# Mutations in a nanobody designed against a head decoration protein

The target was the head decoration protein from Hyphomicrobiales.

Target sequence: MTVLTEKLGPGSCIIQEGDHFYSRDVVVVAAGVGVTYPANTVLGKITASGKYAIYNPANNDGSQTVAAILIYPVTGEDEATVLRRHCQVKAPILNWFSGATDNQKTAGITALAALGIIAR

Starting nanobody (VHH), numbered sequentially along the chain: EVQLVESGGGLVQPGGSLRLSCAASGVTFGNNIVGWFRQAPGKGREFVATHYWLLGEWRTNYADSVKGRFTISRDNAGNSVYLQMNSLRAEDTAVYYCLFIQRIDDFYPRKEPYWGQGTQVTVSS

Modelled complex:
């Protein structure tokens, strides 16, 4: 018998969006060779390349500032649909950078609110 | 200087098994991406497997063609990565390359992979 592990599906964090998917954009996500970002990963934008990677406040390349939430899993480097603005999401199922404390998650949620992304 | 040294290749019959090893010097694998690619004659390098730390947990990716037959494992204390290859088929014939990509805590720097020199696996009757 094969053990099946269910992963959270695309858009599983979304509670509400604006009309016509106004909350979404297509961006280039750079997960890395042989690496898959799961859905609901909180992303920042690398200033030099315009590509998106995992948000971490310790970074200094632009990705230290929240910019989006990943809707679909991405492997390697590829175009991906993200939540960029004006929506409500389920806070408990967002995926944060490794080692994020509760205080850091709260700070990230506050920063997401500046994009109009309300995590409840 | 980063060096990745593969071993364990050889000639094996279809249905057989081999275990590949890759030992690293000049770097510590740590939480970084380690893995295996392969290159069959006349083809480009093909992804086989990776093992890495992401979003607070260890994760493994396999190419669809090897799922259920190959298992990647890592020994950080020995600074080594392994590929257990079972139920080998003729299409698995290739040079297998160890892969290391330096990464800092869920960051995705744009460093190119470090590659070993490869070890030949030949699956033949």
């Amino acid at each position: 018998m094969t053990v099946l592990t269910e992963k959270l599906g695309p858009g599983s964090c979304i509670i509400q969006e604006g009309d016509h998917f106004y909350s979404r954009d297509v961006v280039v996500v750079a997960a890395g060779v042989g690496v898959t970002y799961p859905a609901n990963t909180v992303l920042g934008k690398i200033t030099a390349s315009g590509k998106y990677a995992i948000y971490n406040p310790a970074n200094n390349d632009g990705s230290q500032t929240v910019a989006a939430i990943l809707i679909y899993p991405v492997t390697g480097e590829d175009e991906a649909t993200v939540l960029r603005r004006h929506c409500q999401v389920k806070a408990p199922i967002l995926n944060w950078f490794s080692g994020a404390t509760d205080n850091q998650k709260t700070a990230g949620i506050t920063a997401l609110a500046a994009l109009g992304i309300i995590a409840r | 200087e980063v060096q990745l040294v593969e071993s364990g290749g050889g000639l094996v019959q279809p249905g057989g098994s081999l275990r590949l090893s890759c030992a690293a010097s000049g770097v510590t694998f740590g939480n970084n991406i380690v893995g295996w690619f392969r290159q069959a004659p006349g083809k480009g390098r093909e992804f086989v497997a990776t093992h890495y730390w992401l979003l607070g947990e260890w994760r493994t990716n396999y190419a669809d063609s090897v799922k259920g037959r190959f298992t990647i494992s890592r020994d950080n204390a020995g600074n080594s990565v392994y590929l257990q290859m079972n139920s080998l088929r003729a299409e698995d014939t290739a040079v297998y390359y160890c892969l290391f990509i330096q990464r800092i805590d869920d960051f995705y720097p744009r460093k190119e992979p470090y590659w070993g020199q490869g070890t030949q696996v030949t699956v033949s009757s």

All structures and binding effects described here were predicted by computation, and none was measured.

## 1. L54F and R103I

The first mutant combined L54F in CDR2 with R103I in CDR3 and was predicted to be strongly deleterious relative to the starting design. Binder L54 had rested against the hydrophobic target residues V35, Y37 and I54, while R103 only grazed target A31 and V35. The mutant could not be placed reliably on the target. A phenyl ring may have crowded the leucine's site, but this comparison did not separate the two mutations.

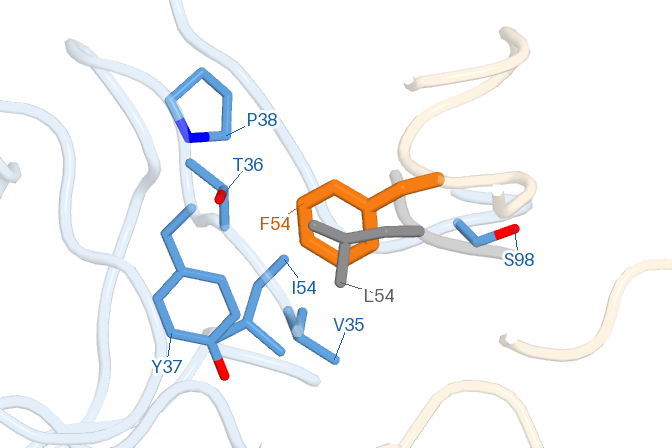
L54F beside target V35, Y37 and I54, with the old side chain in gray, the new one in orange and target residues in blue. In every panel, a dashed line is a polar contact in that particular model; a bond that most other predictions lack is treated as absent in the text.

## 2. L54T and D106E

Pairing L54T with D106E was predicted to be highly deleterious, so the starting design remained the current lead. Binder D106, in CDR3, had contacted target I54 and S98, hydrogen bonding to the serine's backbone and side chain. No dependable complex emerged for the mutant. Threonine offers less nonpolar surface than leucine, and glutamate holds its carboxylate farther out than aspartate, so either mutation could have spoiled the fit.

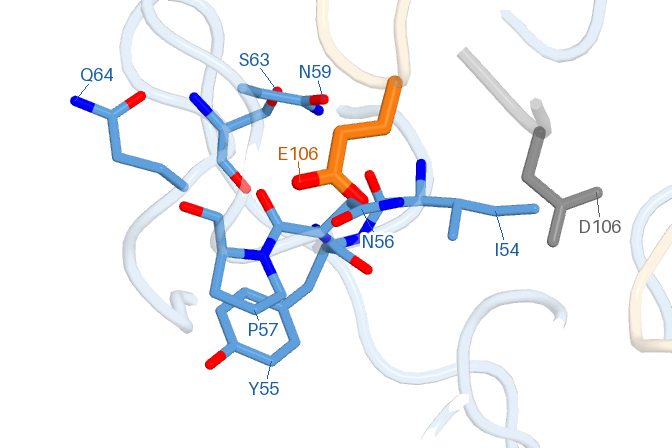
D106E near target I54, N56 and N59, with the mutant laid onto the earlier design's pose.

## 3. I33L and L99F

Together, I33L in CDR1 and L99F in CDR3 were predicted to be beneficial, and both entered the current lead. Binder L99 had made no steady target contact, whereas the larger F99 reached target V33, which binder I101 ceased to touch. Binder I33 had sat against target V35, but L33 only brushed V33 and V35. The contacts alone did not show which mutation supplied the gain.

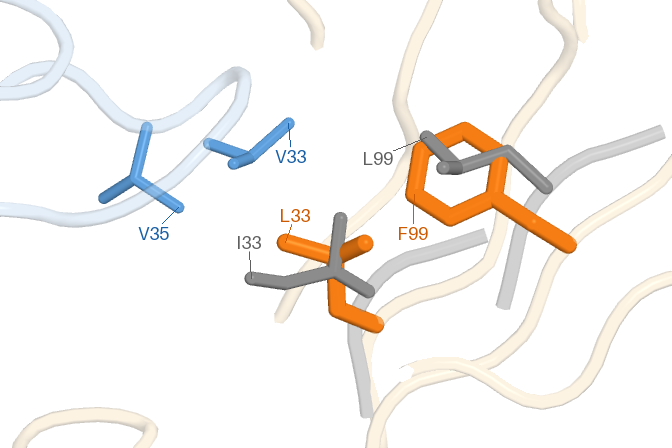
I33L and L99F with target V33 and V35.

## 4. Y108S

The CDR3 mutation Y108S was predicted to be neutral and was not kept. Binder Y108 had leaned on target A30, and the serine made only marginal contact with target N59. In this background, the ring's contact with A30 apparently contributed little.

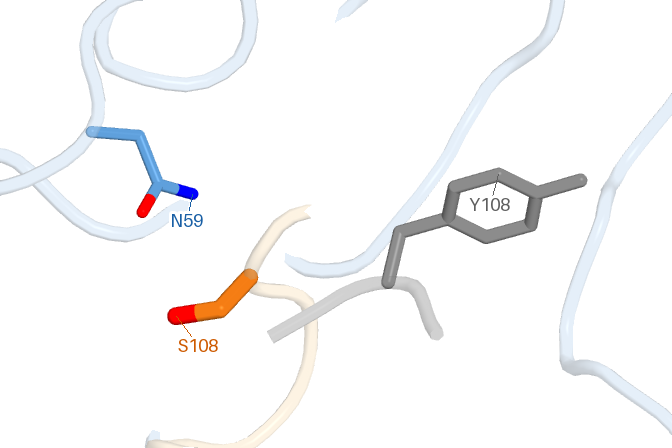
Y108S near target N59, with the old binder laid onto the new pose.

## 5. Y52W

A strongly deleterious effect was predicted for Y52W in CDR2. Binder Y52 had lain against target V35 while hydrogen bonding to the backbone of target T36. With tryptophan, the binding orientation became uncertain. The indole is bulkier and lacks the phenolic hydroxyl, so it probably could not reproduce that combination of shape and polar contact.

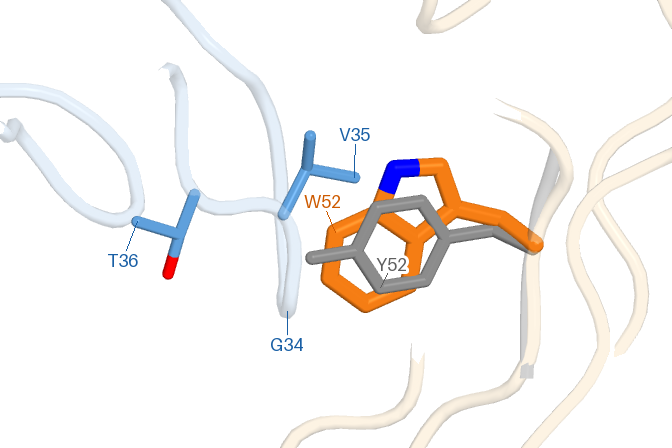
Y52W beside target G34, V35 and T36, with the mutant superimposed on the earlier design's pose.

## 6. P109F

P109F in CDR3 was predicted to be beneficial and was carried forward. The proline had contacted G32 of the target, whereas phenylalanine reached its A30, I46 and A53. Covering this nonpolar patch with an aromatic ring plausibly explained the gain, although removing proline may also have let the loop settle differently. Elsewhere, binder Y108 gained a contact with target V35, and binder L55 lost its contact with target T41.

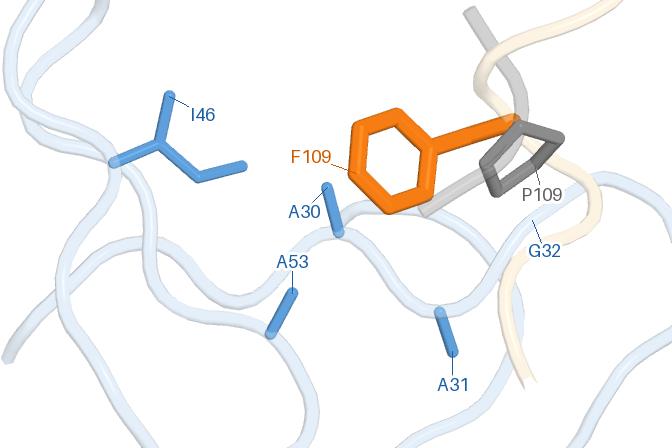
P109F among target A30, A31, G32, I46 and A53.

## 7. L55I

The CDR2 mutant L55I was predicted to be severely deleterious. Binder L55 had nestled among target P38, I54 and F97, with its backbone hydrogen bonded to target S98. The mutant gave no trustworthy bound structure. Isoleucine matches leucine in size but branches closer to the backbone, which suggested that this site depended on shape as well as hydrophobicity.

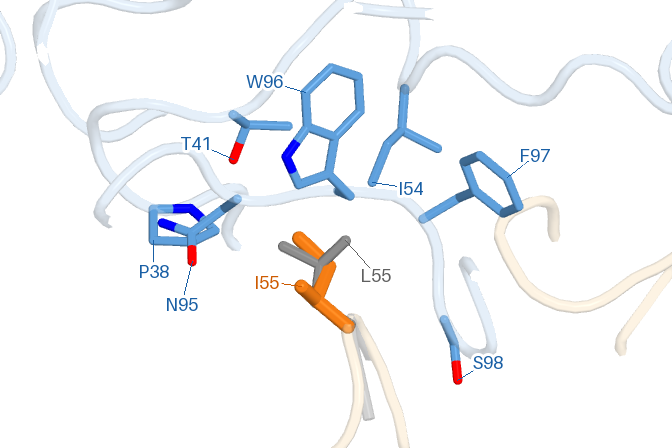
L55I with target P38, T41, I54, F97 and S98.

## 8. Y108S

In the current lead carrying F109, Y108S was predicted to be strongly deleterious. Binder Y108 now lay against target V35, and replacing it with serine left the complex poorly defined. The same mutation had been neutral in mutant 4, so P109F appeared to have given the neighboring tyrosine a more important role.

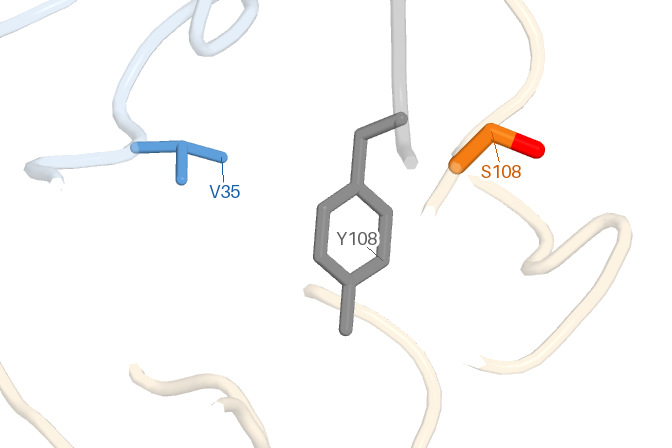
Y108S beside target V35.

## 9. D105E

The prediction for D105E in CDR3 was beneficial, and this mutant became the current lead. Binder D105 had skimmed target N56 and N59, and E105 likewise only skimmed N59. Elsewhere, binder W53 gained a hydrogen bond to target S98, binder L55 exchanged target F97 for T41, and binder D106 lost contact with target I54. The glutamate's own contacts did not explain the benefit, which may have been indirect.

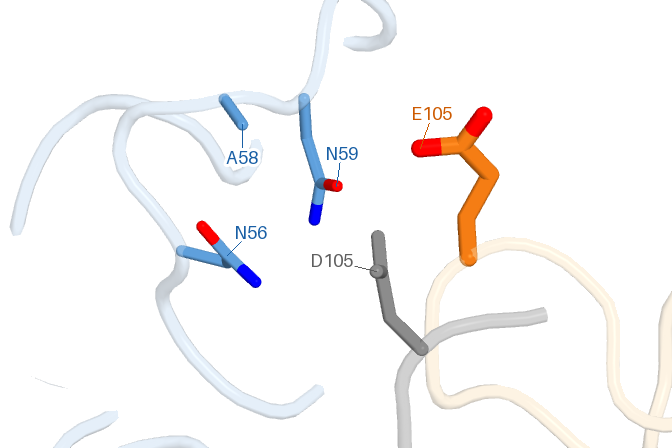
D105E near target N56, A58 and N59.

## 10. Y108S

With E105 in place, Y108S was predicted to be highly deleterious. The tyrosine's contact with target V35 disappeared, and serine found no steady partner. Binder F107 also lost its contacts with target A53 and I54, and binder W53 its hydrogen bond to target S98. Y108 may therefore have both covered V35 and helped position the adjacent part of CDR3.

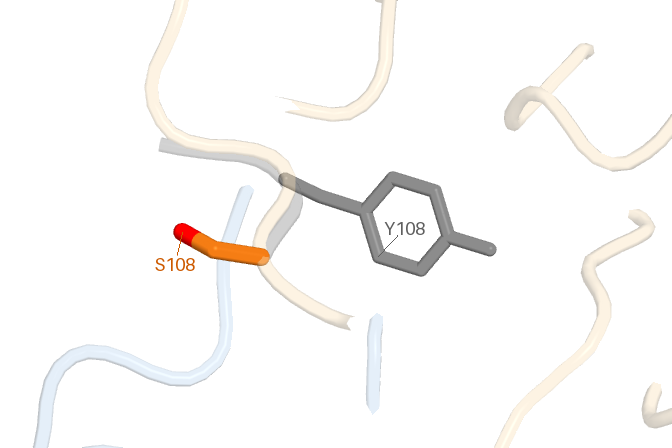
Y108S with the old binder laid onto the new pose and no target residue close enough to be drawn.

## 11. L33I

Restoring the original CDR1 residue through L33I was predicted to be strongly deleterious. Binder I33 made fuller contact with target V35 than leucine had, and binder I101 returned to target V33. However, binder W53 lost its hydrogen bond to target S98, and L55 no longer met target T41. Leucine may have allowed the surrounding loops to seat better, despite touching the target less. This reversion pointed to I33L as a contributor to the gain in mutant 3.

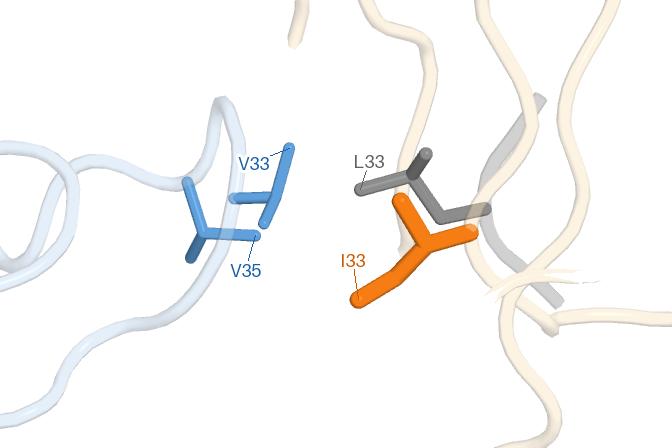
L33I beside target V33 and V35.

## 12. Y108R

For Y108R, the predicted effect was large and deleterious. Arginine gave up the tyrosine's contact with target V35, instead meeting target I46 and forming a salt bridge with target D61. Binder L55 gained target F97, but binder W53, F107 and F109 lost their interactions with target S98, A53 and A30, respectively. The new charge pair apparently could not compensate for disturbing the aromatic stretch of CDR3.

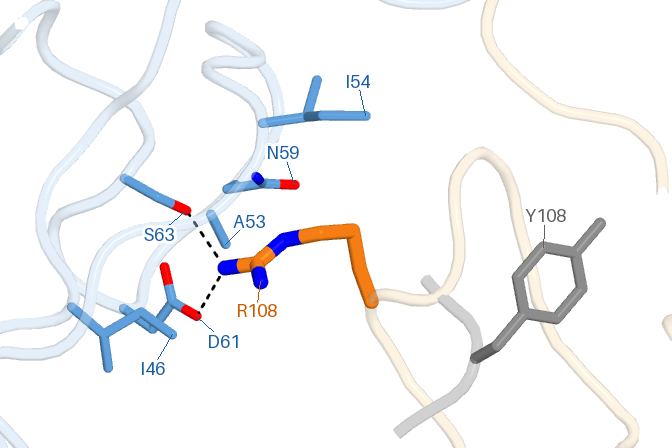
Y108R near target I46, A53 and D61, with the old binder superimposed on the new pose.

## 13. L54F

On its own, L54F was predicted to be severely deleterious. Binder L54 still fitted against target V35, Y37 and I54 in the current lead, and no reliable placement was found with phenylalanine. The mutation was thus unfavorable here without the R103I that had accompanied it in mutant 1. A rigid ring was probably too large for the space.

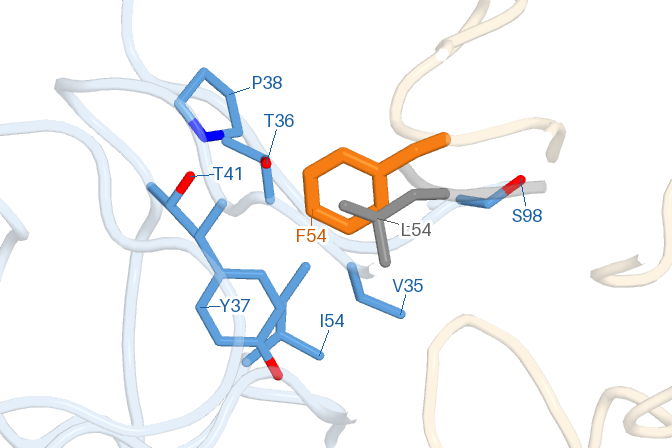
L54F among target V35, Y37, P38, T41 and I54.

## 14. G56P

G56P in CDR2 had a strongly deleterious predicted effect. The backbone of binder G56 had hydrogen bonded to target S98, and the mutant's position on the target could not be established. Proline lacks an amide hydrogen and cannot adopt many conformations open to glycine, so it may have disrupted that bond or the shape of the loop.

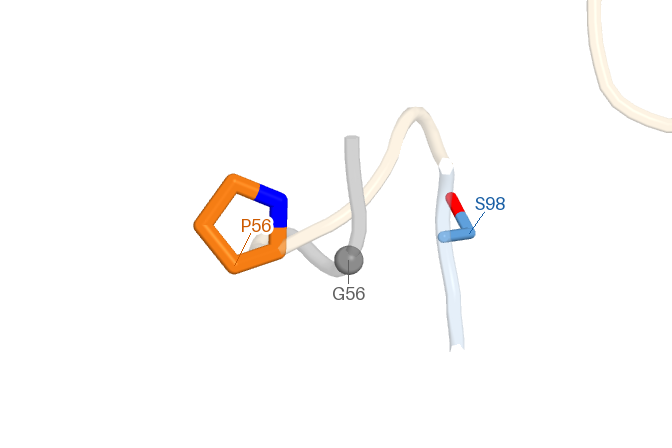
G56P beside target S98, with the mutant laid onto the earlier design's pose.

## 15. R59Y

The CDR2 mutation R59Y was predicted to be highly deleterious. Binder R59 had made only glancing contact with target P38, yet the tyrosine mutant yielded no well-defined complex. So slight a contact did not account for the size of the effect.

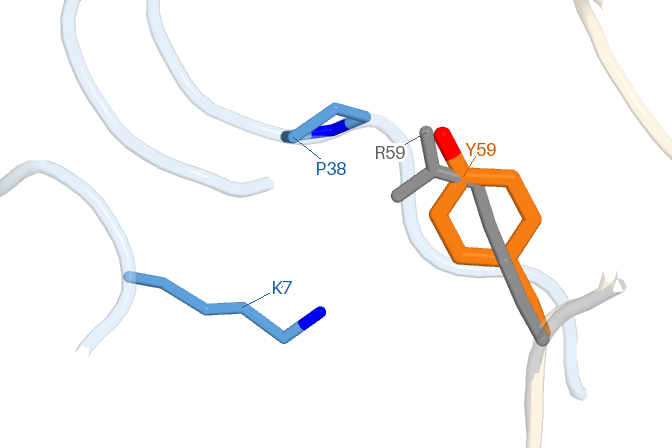
R59Y near target K7 and P38, with the mutant overlaid on the earlier design's pose.

## 16. F99L

The CDR3 reversion F99L was predicted to be neutral, and the current lead retained F99. Leucine lost the ring's contact with target V33 and formed no steady replacement. Together with mutant 11, this suggested that L33 mattered more than F99, at least in this background. The hydrogen bond from binder W53 to target S98 also vanished, so its loss alone was unlikely to explain the deleterious mutants that shared it.

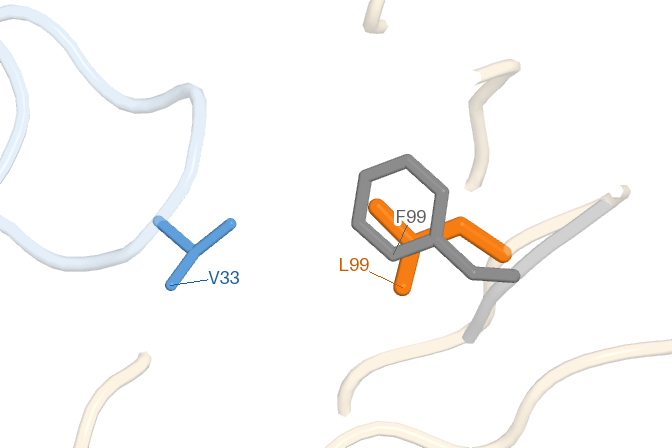
F99L beside target V33.

## 17. R110P

Introducing R110P into CDR3 was predicted to be strongly deleterious. Binder R110 had scarcely reached target D61, and the mutant had no dependable binding orientation. That marginal contact explained little, but proline may have distorted the backbone next to the binder's F107, Y108 and F109.

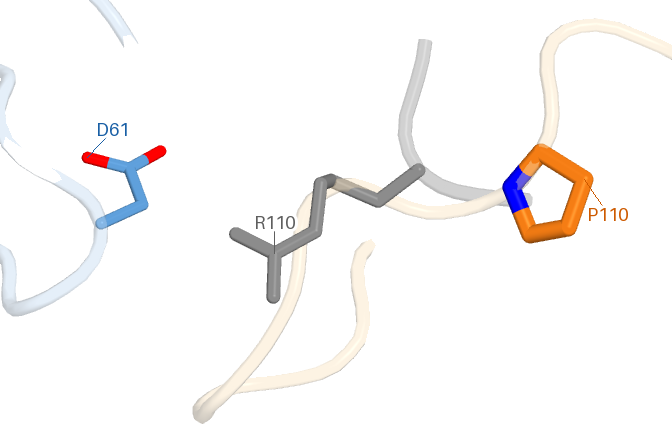
R110P near target D61.

## 18. L33I and Y108S

The combination of L33I and Y108S was predicted to be severely deleterious, as each had been separately in the current lead. Binder I33 and I101 regained target V35 and V33, respectively, while position 108 left V35 and only brushed target D61. Binder W53, L55 and F109 lost their respective interactions with target S98, T41 and A30. Contacting V35 from position 33 did not appear to substitute for the tyrosine.

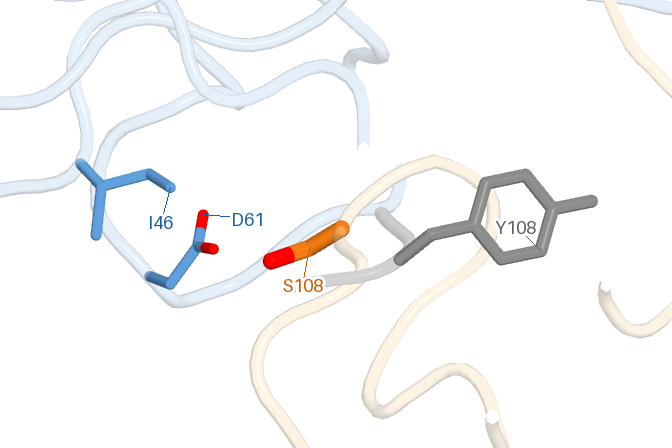
Y108S near target I46 and D61, with the old binder laid onto the new pose.

## Final design

The best design was mutant 9, which carried I33L, L99F, D105E and P109F. Together these mutations were predicted to be strongly beneficial relative to the start, and the interface was modelled with confidence.

Final sequence: EVQLVESGGGLVQPGGSLRLSCAASGVTFGNNLVGWFRQAPGKGREFVATHYWLLGEWRTNYADSVKGRFTISRDNAGNSVYLQMNSLRAEDTAVYYCFFIQRIEDFYFRKEPYWGQGTQVTVSS

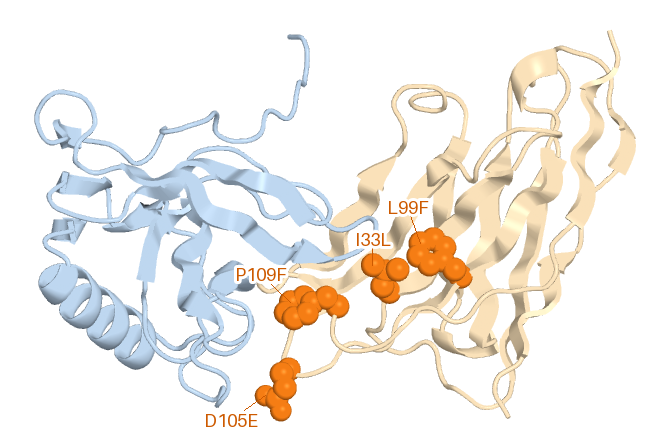
The final complex, with the target in pale blue, the binder in pale orange and the side chains that differ from the start as orange spheres.

## What the predictions favored against this target

The predictions favored a binder that gripped the target's V33–P38 loop through nonpolar contacts and hydrogen bonds to its backbone. In CDR2, this meant tyrosine at 52 for target V35 and T36, leucines at 54 and 55 for the surface around target Y37, P38 and I54, and glycine at 56 beside target S98. Binder T50 and N61 added hydrogen bonds to the target loop, and framework F37 and F47 lay against it, although these positions were not varied.

In CDR3, the favored design presented a run of aromatic residues. F107, which was not mutated, covered target A53, I54 and N59. F109 covered target A30, I46 and A53, and once it was present, tyrosine at 108 against target V35 was strongly preferred to serine or arginine. Binder L33 and E105 were favored despite little direct contact, while position 99 accepted leucine or phenylalanine.

The predictions argued against bulkier aromatic residues at binder positions 52 and 54, isoleucine at 33 or 55, proline at 56 or 110, and tyrosine at 59. They also favored keeping the aromatic CDR3 surface intact over trading part of it for a salt bridge.